The target was the DUSP domain of ubiquitin carboxyl-terminal hydrolase 20 from Pongo abelii: ALAKRRRIEIDTFIKLNKAFQAEESPGIIYCISMQWFREWEAFVKGKDNEPPGPIDNSRIAQVKGSGHVQLKQGADYGQISEETWTYLNSLYGGGPEIAIRQSV

The starting binder was an antibody Fv, numbered sequentially along each chain: VH: QVQLQQSGPRLVRPSQTLSLTCAISGDSVSSSNAEWSWIRQSPSRGLEWLGRTYYFSKWNDDYAVSVKSRITVNPDTSRNQFTLQLNSVTPEDTALYYCARDPDSPFLPLGEFAYWGQGTLVTVSS VL: QSALTQPASVSGSPGQSITISCTGTSSDVEDYLYVSWYQQHPDKAPKVLLYEDSERASGVSSRFSGSKSGNTASLTISGLQAEDQADYHCSSYAIGGTVVFGGGTKLTVL

Structure prediction before any mutation:
Amino acid sequence: ALAKRRRIEIDTFIKLNKAFQAEESPGIIYCISMQWFREWEAFVKGKDNEPPGPIDNSRIAQVKGSGHVQLKQGADYGQISEETWTYLNSLYGGGPEIAIRQSV
Amino acid sequence: QVQLQQSGPRLVRPSQTLSLTCAISGDSVSSSNAEWSWIRQSPSRGLEWLGRTYYFSKWNDDYAVSVKSRITVNPDTSRNQFTLQLNSVTPEDTALYYCARDPDSPFLPLGEFAYWGQGTLVTVSS
Amino acid sequence: QSALTQPASVSGSPGQSITISCTGTSSDVEDYLYVSWYQQHPDKAPKVLLYEDSERASGVSSRFSGSKSGNTASLTISGLQAEDQADYHCSSYAIGGTVVFGGGTKLTVL
């Protein structure tokens, strides 16, 4: 059961991420905390048997408008598709939802 | 653009420690999206992954079961390199040693090796 | 941990298609994630051909393709050329964080 859950989650993410990377001009992209994402990664890779809790984007949301701390893509947050956000959020809940509109 | 350059001795006596260094250019050893591995190759066992080190929040490592009691992979941020130490070597540790890094993937390292050092043949004998 | 099994050798003539298998045990299918494939010419480091079962690495010819069914991954080389003569290795990420390689396959182009 645990092994099957892990497989479904990682396969779904890879499929959705491949679709996102192939997208030429996504209109909206979503942010995900890399701290949370690495907990999910450890779970789906079998390094940790505890699944992550709800998605916690609170630090990203808090800092975005402050100007006191600069966030780094890849280290602090990642960019994912709406479909990937919806999928992970449907499994784990949490937030806040952070979307960035892309210009055409 | 990422390049890996190996160095270290080519002859080690049994019971001693094998030490190899992998210098990195075009990337940082502390990059949050990279995992740094050692892999060896011998005629009898083929390719064999030994272990990795990577930084996220803290330094992390994973080691193959076959060598876990004897291996350490250490980062060196000041010199932008990482090292292999393999203790208590025997002639069965004679192999061609490679360092390697995963591909440029935004999210999920999956045990894939896109960048390889040039290889160092290490002989363990008296 | 279970090893990945590859044939020791395969051969083909120029222009043919050949397939190299990489098989885990049935219990190990659930313990492995995605398969990668590497080409290795003599005295050279391995070069990644495919990752994530079927994704070609940058600059790799479309003559190389991959698939996976059950606990067996396959590398197919179509339009075989003399320069394809090399050793081929599969690998997979084992659940729990280790990586395993197959024993390797020597491809001879006749």

The site was largely helical. Heavy Phe107 and Leu108 of CDR-H3 lay on a hydrophobic patch that included target Phe13, Ile14, Phe37 and Trp40. Around it were charged target residues: Arg7, Asp11 and Lys18 faced the light chain, Arg38, Glu41 and Lys47 faced the heavy chain, and Lys45 met both. All structures and binding effects here were computed rather than measured, so read them as predictions.

The first design combined light E30T and Y34L in CDR-L1, and the modelled interaction became far weaker than that of the starting antibody, which remained the reference. Light Glu30 had only grazed target Arg7, whereas light Tyr34 had hydrogen-bonded to target Asp11 and rested against Ile14. Leucine cannot make that bond, a plausible cost, but the mutant could not be placed reliably on the target and neither mutation was tested alone.

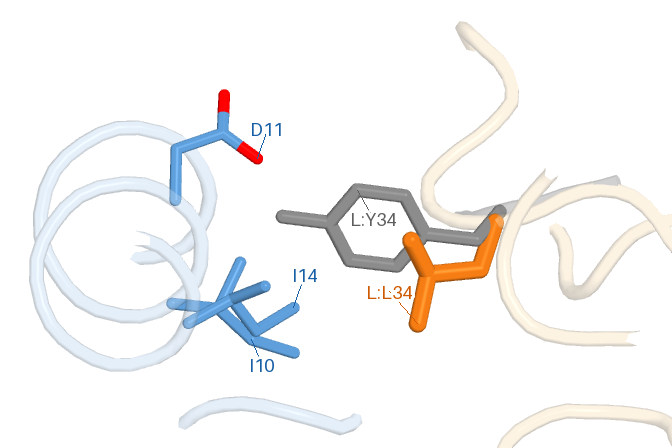
Light Y34L beside target Ile10, Asp11 and Ile14, with the old side chain gray, the new one orange and target residues blue. Only one of the repeated predictions is pictured each time, with dashes for its possible hydrogen bonds; a bond that most other predictions lack is treated as absent in the text.

Heavy S57N in CDR-H2 and P109L in CDR-H3 were together predicted to be beneficial. Heavy Asn57 brushed target Gln35, where serine had made no lasting contact. Heavy Leu109 kept the backbone hydrogen bond to target Lys45 and added one to Glu41, while an unfavorable approach between heavy Glu35 and target Glu41 disappeared. Replacing proline frees a backbone NH, which may have helped, although the two contributions were not separated. Both mutations entered the reference.

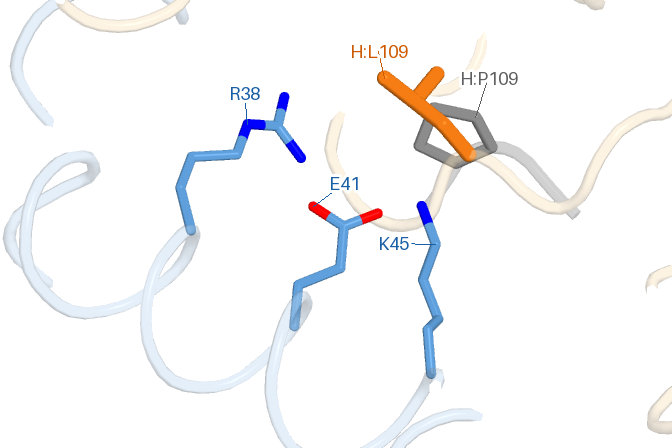
Heavy P109L with target Arg38, Glu41 and Lys45.

At the same CDR-H3 position, heavy L109E weakened the modelled interaction and was not kept. Both backbone bonds survived, but heavy Ser32 and Asn33 lost their hydrogen bonds to target Arg38. A carboxylate so near target Glu41 may have been electrostatically costly.

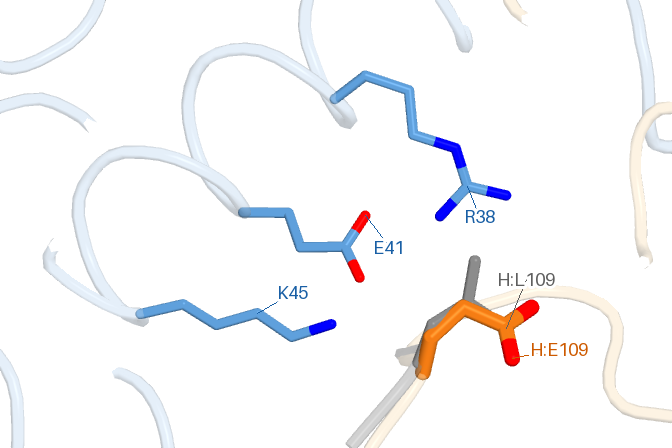
Heavy L109E with target Arg38, Glu41 and Lys45.

With heavy D102T, also in CDR-H3, the modelled interaction grew stronger, and this design became the reference. Neither side chain touched the target consistently. Elsewhere, heavy Leu108 gained a backbone hydrogen bond to target Glu41 and heavy Asn57 settled against target Gln35, while heavy Asn33 and Phe107 lost bonds to target Arg38. The benefit was presumably indirect, perhaps through loop shape or removal of a charge.

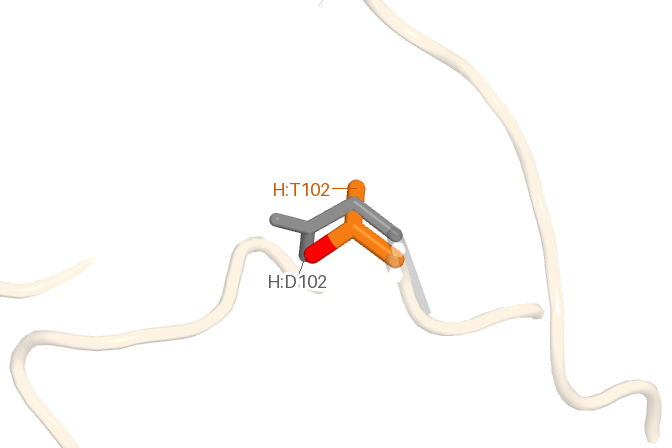
Heavy D102T, with no target residue near enough to draw.

Light Y93W in CDR-L3 was predicted to be neutral. The tyrosine had leaned on target Lys45; tryptophan did too, while also bonding to that residue's backbone and reaching target Lys47. The added contacts brought no evident net benefit, and the reference kept tyrosine.

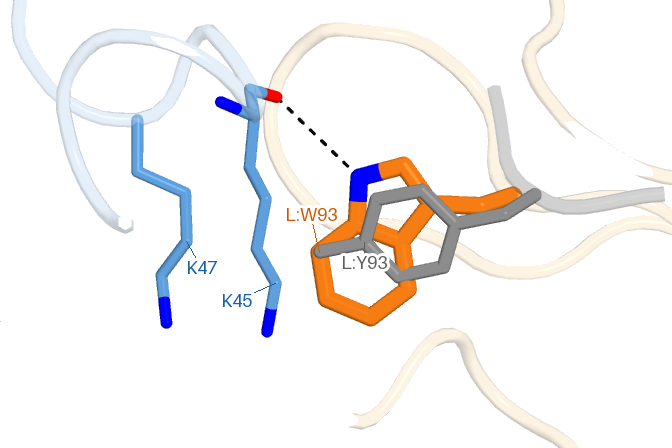
Light Y93W with target Lys45 and Lys47.

In CDR-L2, light E55Y left the modelled interaction about the same and was not adopted. Tyrosine preserved the packing against target Lys18 but gave up the salt bridge. Light Glu52 also paired with that lysine, which may have made the charge at position 55 dispensable.

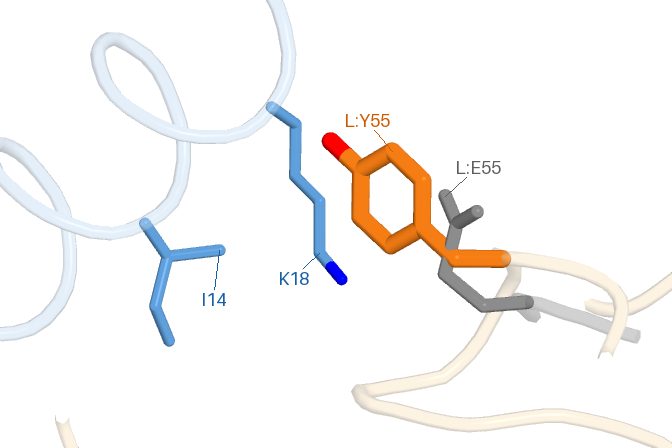
Light E55Y with target Ile14 and Lys18.

Heavy F56Y in CDR-H2 made the modelled interaction slightly stronger and joined the reference. Both rings lay against target Arg38, a common arrangement for an aromatic side chain and an arginine. The added hydroxyl showed no hydrogen bond to the target, so the contacts did not explain the small gain.

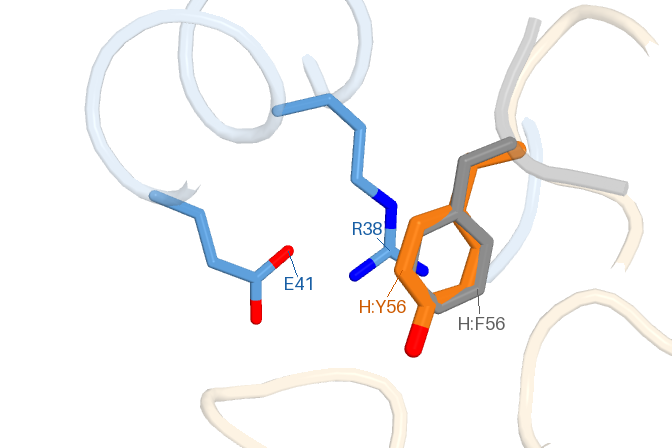
Heavy F56Y with target Arg38 and Glu41.

The next design paired the reversal, heavy Y56F, with heavy L109S, and was predicted to be strongly deleterious. Heavy Phe56 touched target Gln35 and Glu39 as well as Arg38, and heavy Ser109 retained the backbone bond to target Lys45. However, heavy Glu35 switched its salt bridge from target Lys45 to Lys47, and heavy Ser32 lost contacts with target Arg38 and Ala75. Undoing a slight gain seemed insufficient to explain so large a loss, and these wider shifts may have contributed. The reference stood.

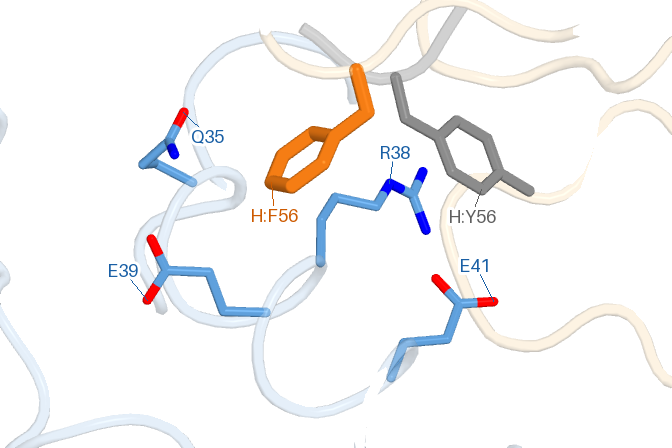
Heavy Y56F with target Gln35, Arg38, Glu39 and Glu41.

Light G96Y in CDR-L3 greatly weakened the modelled interaction and was discarded. The bond between its backbone and that of target Lys45 persisted, but the ring found no contact of its own. Heavy Glu35 again traded target Lys45 for Lys47, and heavy Phe107 came away from target Ile80. Glycine may have allowed a close fit or a backbone shape that tyrosine disturbed.

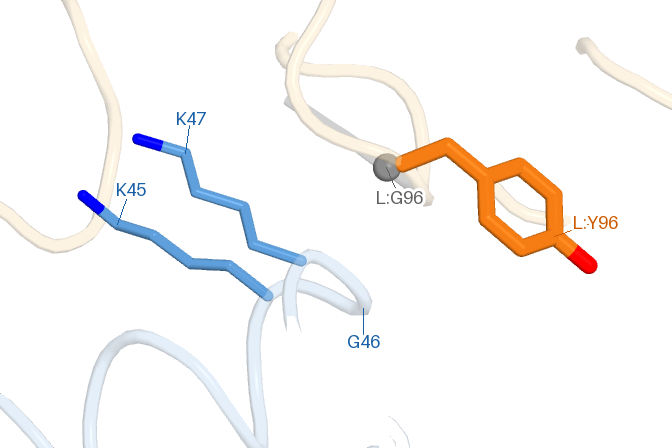
Light G96Y with target Lys45, Gly46 and Lys47.

For heavy P106F in CDR-H3, the prediction was neutral, leaving the reference unchanged. Proline's backbone had hydrogen-bonded to target Arg38, whereas phenylalanine lay against target Gln73 and Gly74. The new packing may simply have offset what was lost.

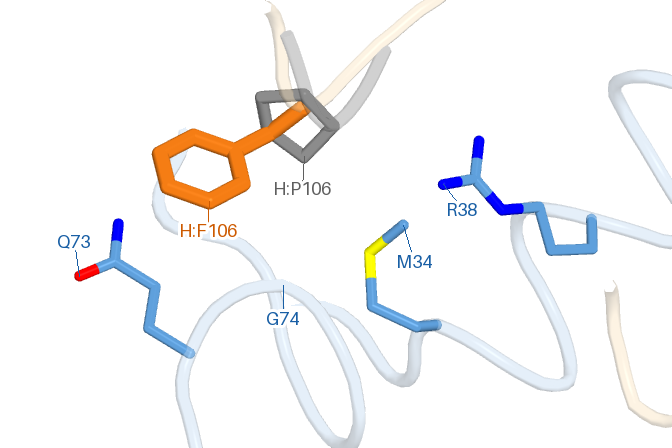
Heavy P106F with target Met34, Arg38, Gln73 and Gly74.

Heavy Y54E in CDR-H2 was predicted to be deleterious, so tyrosine stayed. It had hydrogen-bonded to target Lys47. Glutamate could in principle form a salt bridge there, yet it scarcely reached the lysine, suggesting that a complementary charge could not replace tyrosine's length and placement.

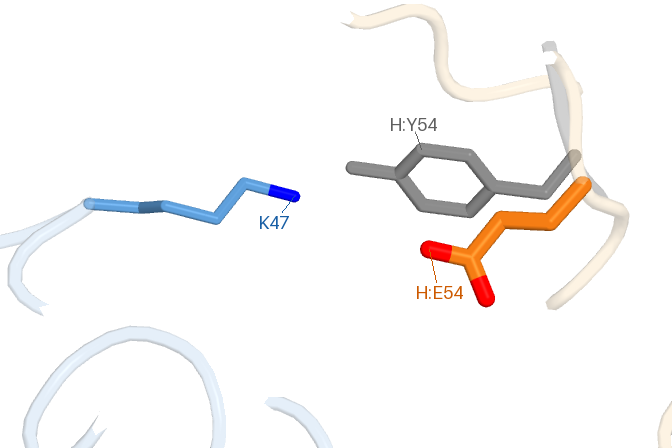
Heavy Y54E with target Lys47.

On its own, heavy L109S made little difference to the modelled interaction and was not carried forward. Serine, like leucine, bonded to target Lys45 through its backbone, so a large hydrophobic side chain appeared unnecessary. The earlier large loss with heavy Y56F therefore seemed to belong to the combination.

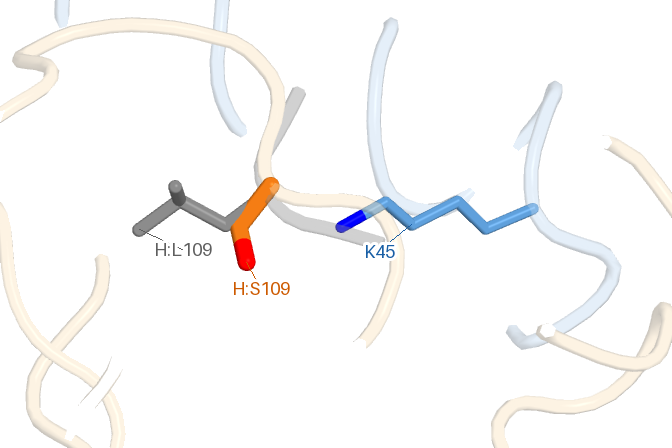
Heavy L109S with target Lys45.

Light Y32D in CDR-L1 was predicted to be neutral, and the reference held. Tyrosine had made only marginal contact with target Arg7 in the reference. Aspartate formed a backbone hydrogen bond to it but no salt bridge, while packing on target Ile10 and Ile14 loosened elsewhere, possibly cancelling any gain.

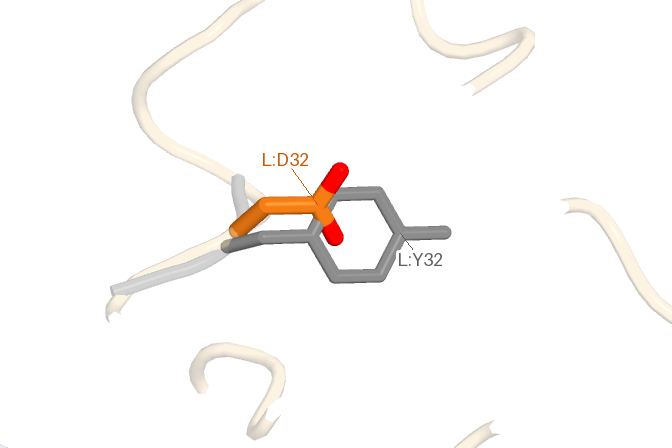
Light Y32D, with no target residue near enough to draw.

Heavy L108I in CDR-H3 probably weakened the modelled interaction and was left out. Isoleucine retained contact with target Phe13 and Trp40 and the backbone bond to Glu41, but packed against Ile10 and Phe37 instead of Ile14 and Glu41. The salt bridge from heavy Glu35 to target Lys45 also disappeared. Branching closer to the backbone may have suited this patch less well.

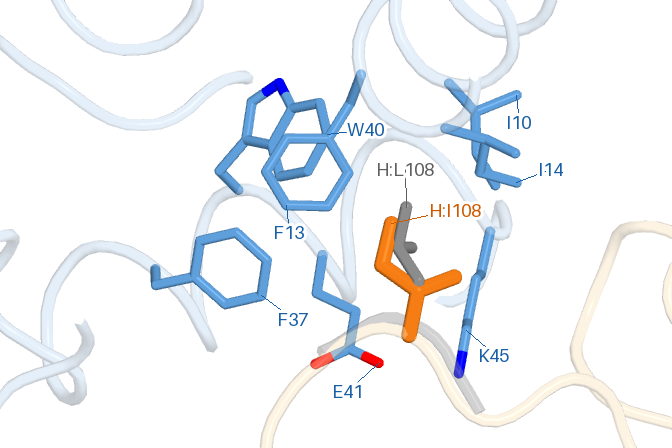
Heavy L108I with target Ile10, Phe13, Ile14, Phe37, Trp40, Glu41 and Lys45.

The best design overall carried heavy F56Y, S57N, D102T and P109L, with the light chain unchanged: VH: QVQLQQSGPRLVRPSQTLSLTCAISGDSVSSSNAEWSWIRQSPSRGLEWLGRTYYYNKWNDDYAVSVKSRITVNPDTSRNQFTLQLNSVTPEDTALYYCARTPDSPFLLLGEFAYWGQGTLVTVSS VL: QSALTQPASVSGSPGQSITISCTGTSSDVEDYLYVSWYQQHPDKAPKVLLYEDSERASGVSSRFSGSKSGNTASLTISGLQAEDQADYHCSSYAIGGTVVFGGGTKLTVL

Its modelled interaction was far stronger than that of the starting antibody, and its interface was predicted with confidence.

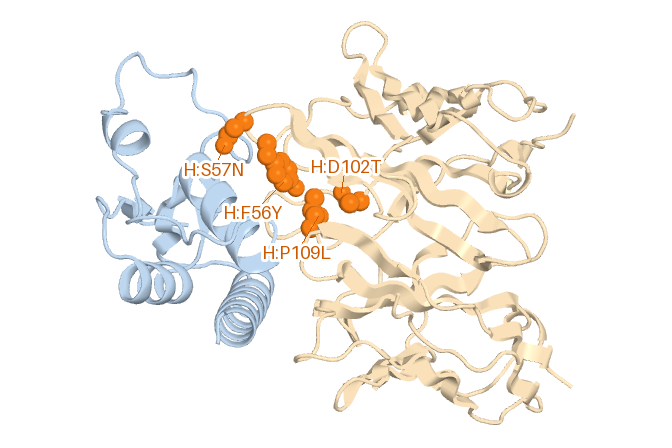
The final complex, with the target pale blue, the binder pale orange and the side chains that differ from the start as orange spheres.

Taken together, the predictions favored a hydrophobic CDR-H3 center with polar partners around it. Heavy Phe107, which was never varied, and Leu108, probably preferable to isoleucine, covered the patch around target Phe13. At the rim, the favored design placed heavy Tyr56 against target Arg38, heavy Tyr54 and Asp62 at target Lys47, light Tyr34 at target Asp11 and Ile14, and light-chain glutamates at target Lys18. Target Lys45 was held by an aromatic residue at light 93, the backbones of heavy 109 and light Gly96, and a salt bridge from heavy Glu35 that several designs with weaker predicted binding had lost.

The predictions also preferred threonine to aspartate at heavy 102, and accepted leucine or serine at heavy 109 when heavy Tyr56 was present. They argued against glutamate at heavy 54 or 109, a bulky ring at light 96, light E30T with Y34L, and heavy Y56F with L109S. Larger aromatics at light 93 and heavy 106 reached new target residues without improving predicted binding.